Interviewer: The target is a eukaryotic peptidyl-tRNA hydrolase.

Target sequence: MNRLRAGILEECKLVLVVRTDLKMDKGKIAAQCSHATLACYKAMQKQNPSLLQHWERYGQTKVALKISTEEEMLALERRAKSAGLCARSILDAGRTQIAAGSRTVLGIGPGPVKLVDQITGHLKLL

Starting binder: GSSEEKVLEAFARAFISLLKTDEEKENGLKAMRASTEDFKAQFDDPETARDYDRLKAAFARVLKS

A model of the two together, with the target as the first chain:
């Protein structure tokens, strides 16, 4: 049974998980989070448009969280996908400061707050 | 459409709030331009490339407003 059915009354949010160990400046963080948001939006247009419309209509809640390792980010992505959540990573080309292929931001959702919190609720705000 | 433009502007506004000074905003625009080209290179889909160019344009509009 797909727990991500469009719940008329269920609160939803999009989480952006940012790698602070990469020492990206504020401008790069803003750009990468914007890309991750659009990546999740485009994926959800196909995967669950009713849930996307619900999130959009009720405020497009976005929460930025921080993480310090790629290993932890990969584990979050696996857990989110196993739970049926949309998850999309932004990979950097390595032009400045960080290695090519670095995962800079992970977008999770939009999805029901309770389910997203099972995955990300232990993380601290950015 | 016009409604999709408002969605993209909302995405940009959510993260532009991190940028306080004119210098941070200019650096943010430079980062957005570079990141958009890198991200587009990862996809072989013209519709996706167009959507990311539109996000870049929305980002620039919000920063200038």
């Amino acid at each position: 049974m797909n727990r991500l059915r469009a719940g008329i009354l269920e609160e939803c949010k999009l989480v952006l998980v940012v790698r602070t160990d990469l020492k990206m400046d504020k401008g790069k963080i803003a750009a990468q989070c914007s890309h991750a948001t659009l990546a999740c939006y485009k994926a959800m247009q196909k995967q669950n448009p009713s849930l996307l419309q619900h999130w959009e209509r009720y405020g497009q809640t976005k929460v930025a969280l921080k993480i310090s390792t790629e290993e932890e980010m990969l584990a979050l992505e696996r857990r989110a996908k196993s739970a049926g959540l949309c998850a999309r990573s932004i990979l950097d080309a390595g032009r400045t400061q960080i290695a090519a292929g670095s995962r800079t931001v992970l977008g999770i959702g939009p999805g029901p707050v309770k389910l997203v919190d099972q995955i990300t609720g232990h993380l601290k705000l950015l | 459409g016009s409604s999709e433009e408002k969605v993209l502007e909302a995405f940009a506004r959510a993260f532009i709030s991190l940028l306080k000074t004119d210098e941070e905003k200019e650096n943010g625009l430079k980062a957005m331009r570079a990141s958009t080209e890198d991200f587009k290179a990862q996809f072989d889909d013209p519709e996706t490339a167009r959507d990311y160019d539109r996000l870049k344009a929305a980002f620039a509009r919000v920063l200038k407003s």

Designer: Every effect here comes from comparing computed models of the complex, so neither structures nor outcomes are measurements.

Interviewer: What does L19->D/L55->Y do?

Designer: It is expected to give a much weaker binder. L19, in a binder loop, lies against target K26 and A30, while L55 in helix 3 meets target S34, H35 and L38. The variant cannot be placed reliably, so its contacts are unknown. Either the new charge or the bulky ring could be responsible.

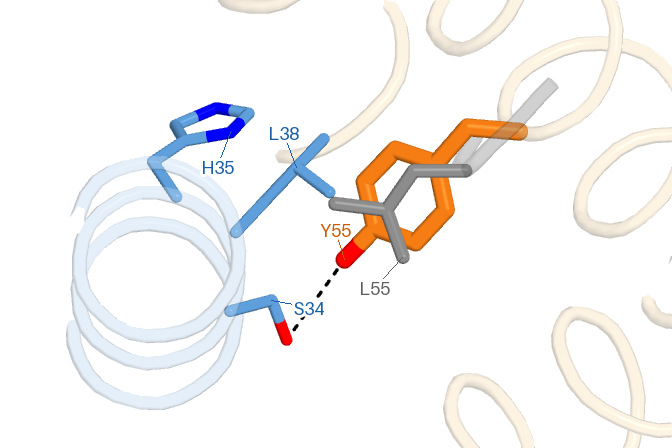
L55->Y near target S34, H35 and L38, with the old side chain gray, the new one orange and target residues blue. These views use one predicted model apiece and draw its polar contacts as dashes; the description keeps to bonds found in a majority of the models.

Interviewer: And E24->I/A31->V, both in helix 2?

Designer: A much weaker binder is expected, again with no dependable pose. Binder E24 normally forms a salt bridge with target K26, and binder A31 rests against target K28. Isoleucine removes the charge and valine may crowd a close fit, but the effects cannot be separated.

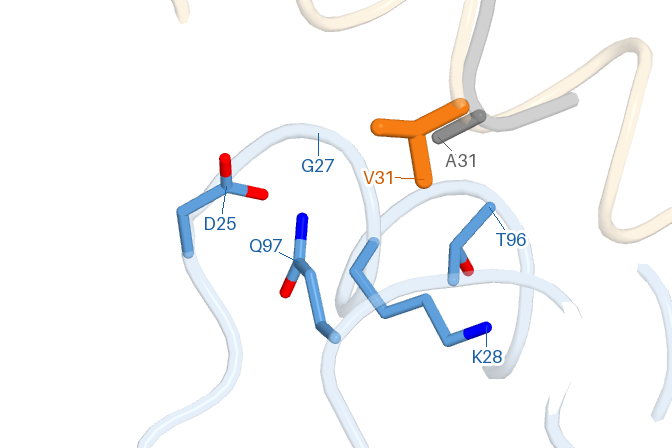
A31->V with target D25, G27, K28, T96 and Q97.

Interviewer: What about F15->I, in helix 1?

Designer: That is expected to be a weaker binder. The ring spans target L16, A30, C33, S34 and K62, whereas isoleucine no longer reaches L16 or K62. Binder L8 and F11 also lose target L38, and contacts shift along helix 2. The shorter, branched side chain probably underfills this site.

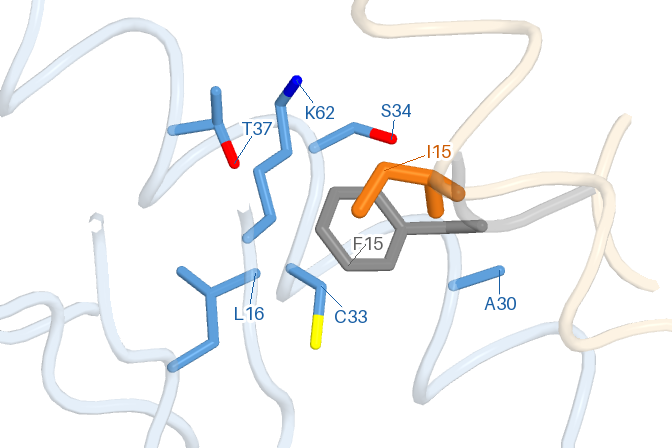
F15->I among target L16, A30, C33, S34, T37 and K62.

Interviewer: How does L55->T fare?

Designer: It is expected to be a far weaker binder, and its placement is uncertain. Threonine is smaller, more polar and less suited to a helix, so it may fail to cover target S34, H35 and L38 as leucine does.

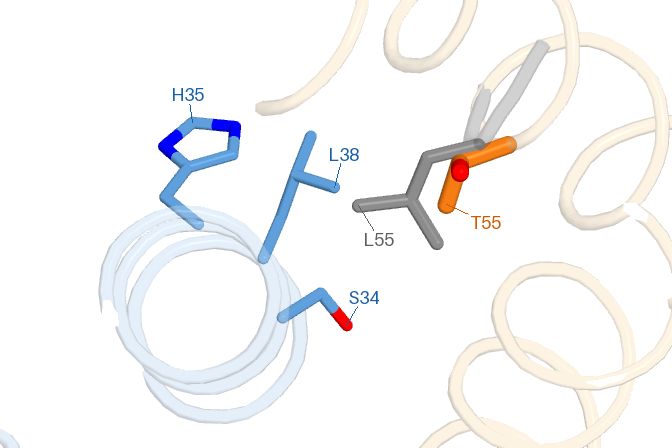
L55->T beside target S34, H35 and L38.

Interviewer: Next comes L18->S/F59->Y.

Designer: The expectation is a much weaker binder. L18 in helix 1 only grazes target K26, I29 and A30, and serine keeps just a faint contact with K26. In helix 3, the ring at 59 shifts from target A30 to A31. The added polarity may suit this nonpolar patch poorly, though neither substitution is isolated.

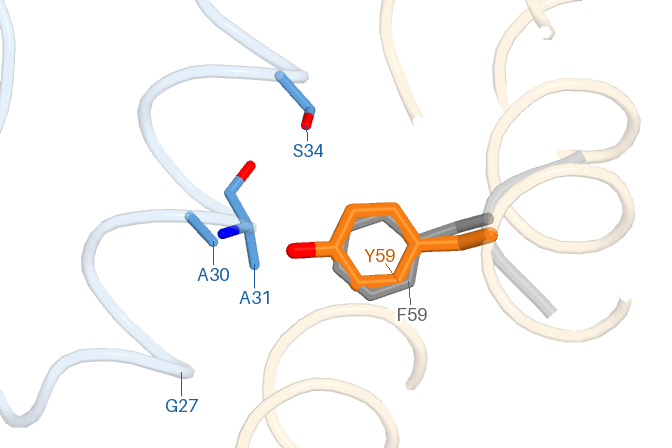
F59->Y near target G27, A30, A31 and S34.

Interviewer: What happens with F11->Y/F15->M in helix 1?

Designer: This pair is also expected to make a far weaker binder. F11 contacts target T37, L38, Y41, W55 and K62. Tyrosine keeps K62 but moves toward L16, C33 and S34, where F15 used to sit, and methionine holds only A30. Losing the ring at 15 may contribute, as it would fit the isoleucine result.

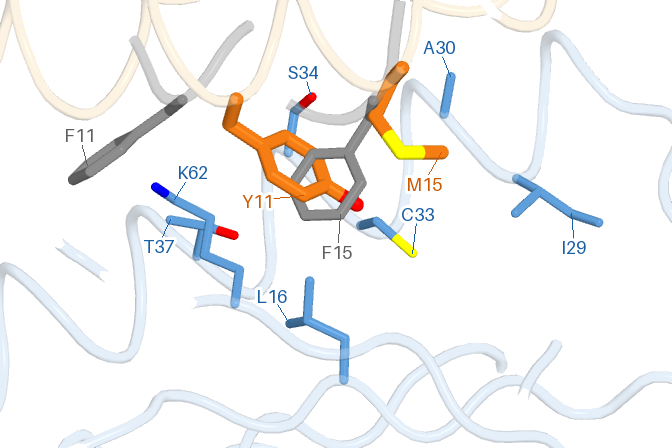
F11->Y/F15->M with target L16, A30, C33, S34, T37 and K62.

Interviewer: And A10->R/Q42->K?

Designer: Predicted binding is about the same, so the working design stays. In helix 1, arginine settles against target Q60, which alanine only brushes. In helix 2, lysine loses the glutamine's hydrogen bond to the backbone of target L91. The changes may cancel, or both may matter little.

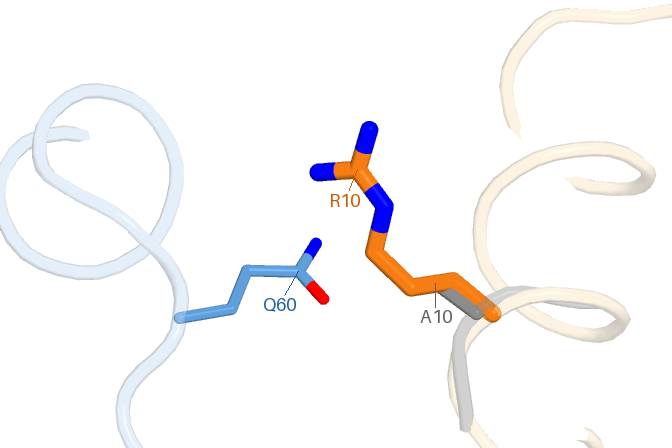
A10->R beside target Q60.

Interviewer: What does E24->Y do?

Designer: It is expected to yield a much weaker binder. Tyrosine lies against target K26 but cannot form the salt bridge. An acidic side chain probably suits the surroundings of this lysine better than a neutral, water-avoiding one, though that contact alone may not explain so large a drop.

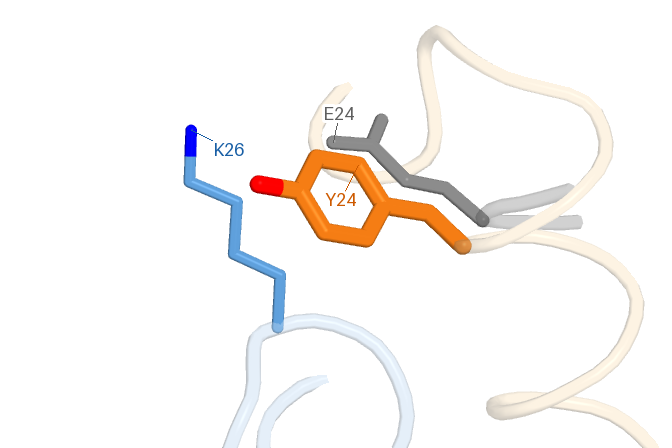
E24->Y next to target K26.

Interviewer: And F59->K?

Designer: A far weaker binder is expected, and no trustworthy pose emerges. Phenylalanine covers target A30, a small nonpolar residue with nothing to offer a charge. Together with the tyrosine variant, this suggests that the position prefers a purely nonpolar side chain.

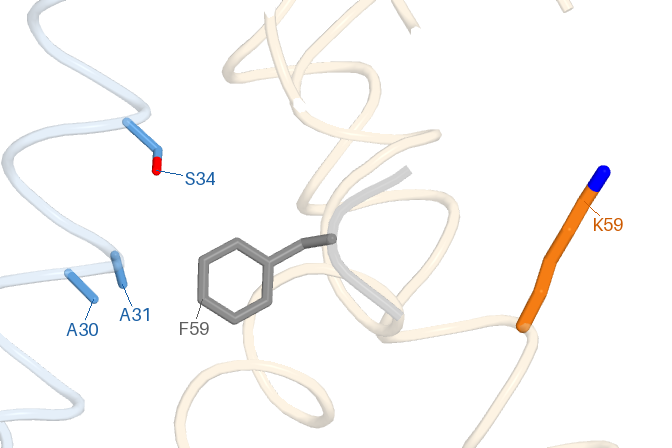
F59->K, with the variant laid onto the earlier design's pose, near target A30, A31 and S34.

Interviewer: How about S35->G/F39->M, in helix 2?

Designer: This is expected to be a stronger binder, and it becomes the working design. Glycine gives up the serine's hydrogen bond to target Q32 and only skims target H35. Methionine keeps the contact with target I90 and adds H35. A flexible side chain next to a tiny one may let the helix settle better, but the credit belongs to the pair.

Elsewhere, binder L19 reaches target G27, and binder N27 gains a hydrogen bond to target D25. Binder D38 loses some packing against target R95, and binder E24 now touches target K26 without a salt bridge, so that bridge seems dispensable here.

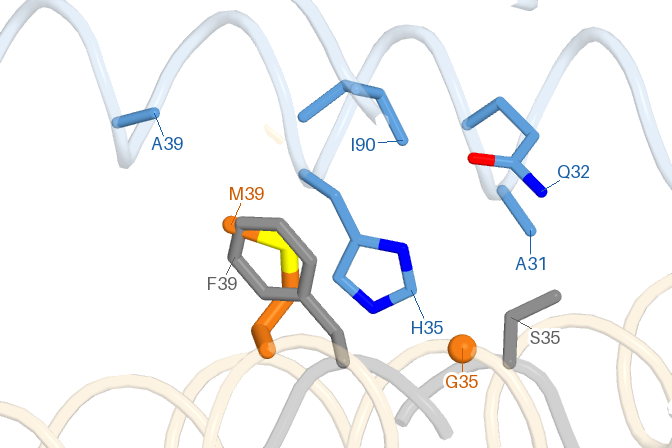
S35->G/F39->M with target A31, Q32, H35, A39 and I90.

Interviewer: What follows from A34->G/Y52->F?

Designer: No real change in binding is expected, and neither is kept. In helix 2, alanine's contact with target R95 gives way to a backbone hydrogen bond. In helix 3, phenylalanine stays against target H35 and L38, and replaces tyrosine's hydrogen bond to the backbone of target A39 with simple packing. These look like even trades.

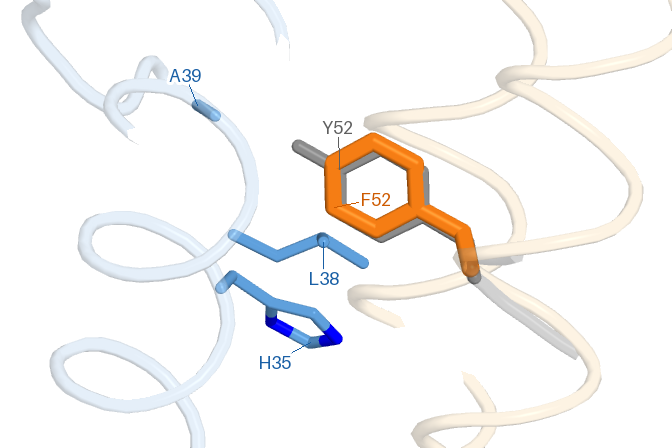
Y52->F beside target H35, L38 and A39.

Interviewer: And L8->K/D51->E?

Designer: The variant is expected to bind about as well, so the working design stands. Lysine in helix 1 largely loses leucine's contact with target L38. Glutamate in helix 3 touches target K42 but lacks aspartate's salt bridge, while binder E24 regains its bridge to target K26. That may compensate, or these contacts may count for little.

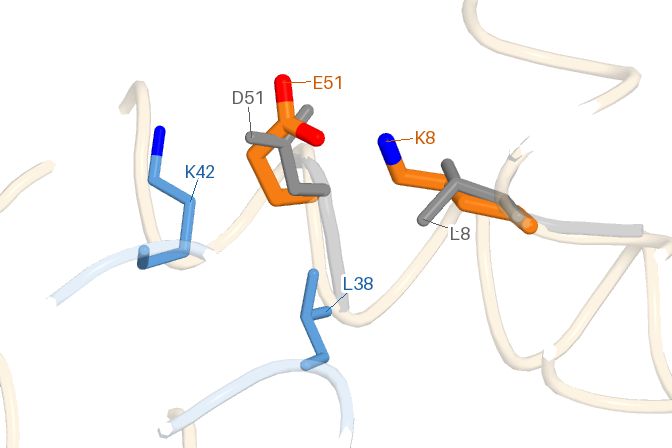
L8->K/D51->E near target L38 and K42.

Interviewer: What about E4->M, near the start of helix 1?

Designer: A stronger binder is expected, and the substitution joins the working design. Glutamate makes only glancing contact with target Q45, whereas methionine lies against target Y41. Sulfur and hydrocarbon pair well with an aromatic ring, so this probably extends the nonpolar interface.

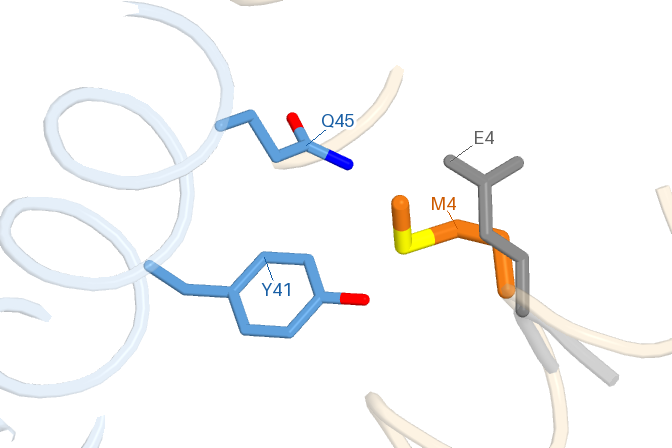
E4->M with target Y41 and Q45.

Interviewer: How does F11->N turn out?

Designer: Predicted binding is essentially unchanged, and phenylalanine stays. Asparagine loses target L38, Y41 and W55, but keeps K62 and forms hydrogen bonds to S34 and T37. Binder V7 picks up target W55, E56 and Q60, while binder A14 loses target K62 and binder F15 loses target S34. The polar bonds and V7's new contacts plausibly make up for the ring.

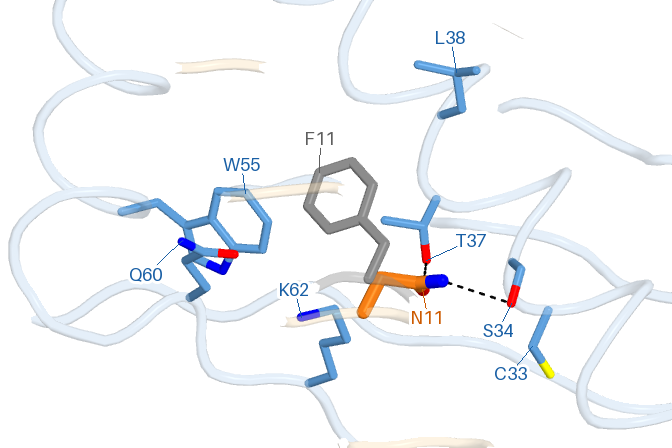
F11->N among target S34, T37, L38, W55, Q60 and K62.

Interviewer: And N27->S, in helix 2?

Designer: It is expected to be neither a stronger nor a weaker binder, and it is not adopted. Serine keeps the hydrogen bond to target D25 but loses the packing there, and binder E24 slips off target K26. A small hydrogen-bond donor appears to be enough.

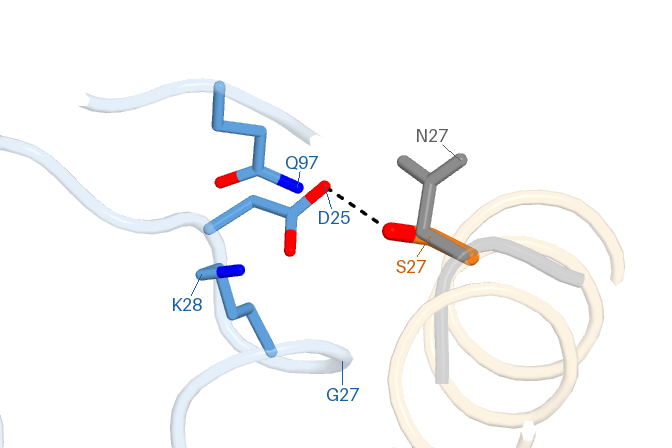
N27->S near target D25, G27, K28 and Q97.

Interviewer: What does Y52->F do on its own?

Designer: Expected binding stays level, so tyrosine remains. The ring still meets target H35 and L38, and touches target A39 in place of the hydrogen bond. The hydroxyl therefore seems to add little.

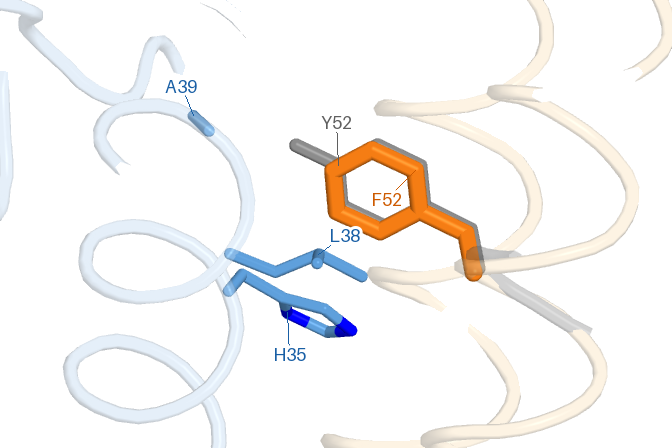
Y52->F with target H35, L38 and A39.

Interviewer: Which design comes out best overall?

Designer: The one carrying E4->M/S35->G/F39->M. It is expected to be a much stronger binder than the start, and its interface is predicted with confidence.

Final binder: GSSMEKVLEAFARAFISLLKTDEEKENGLKAMRAGTEDMKAQFDDPETARDYDRLKAAFARVLKS

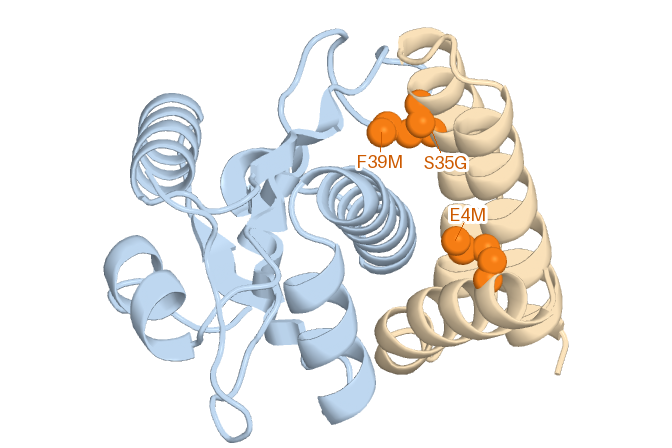
The whole final complex, with the target pale blue, the binder pale orange and side chains that differ from the start as orange spheres.

Interviewer: So what does this target want from a binder?

Designer: The predictions favor nonpolar coverage of the target helix that bears A30, S34, H35 and L38. On the binder, that means phenylalanine at 15 and 59 and leucine at 55. They also favor methionine at 4 against target Y41, and glycine at 35 together with methionine at 39 near target H35 and I90. Glutamate is best kept at binder position 24, beside target K26.

Other binder positions have some freedom: 11 accepts phenylalanine or asparagine, 27 asparagine or serine, and 52 either tyrosine or phenylalanine. The predictions argue against isoleucine at 15, threonine at 55, lysine at 59 and tyrosine at 24. Changes at 18, 19 and 31 appear only in pairs expected to weaken binding, so they deserve caution, though their individual effects are unknown.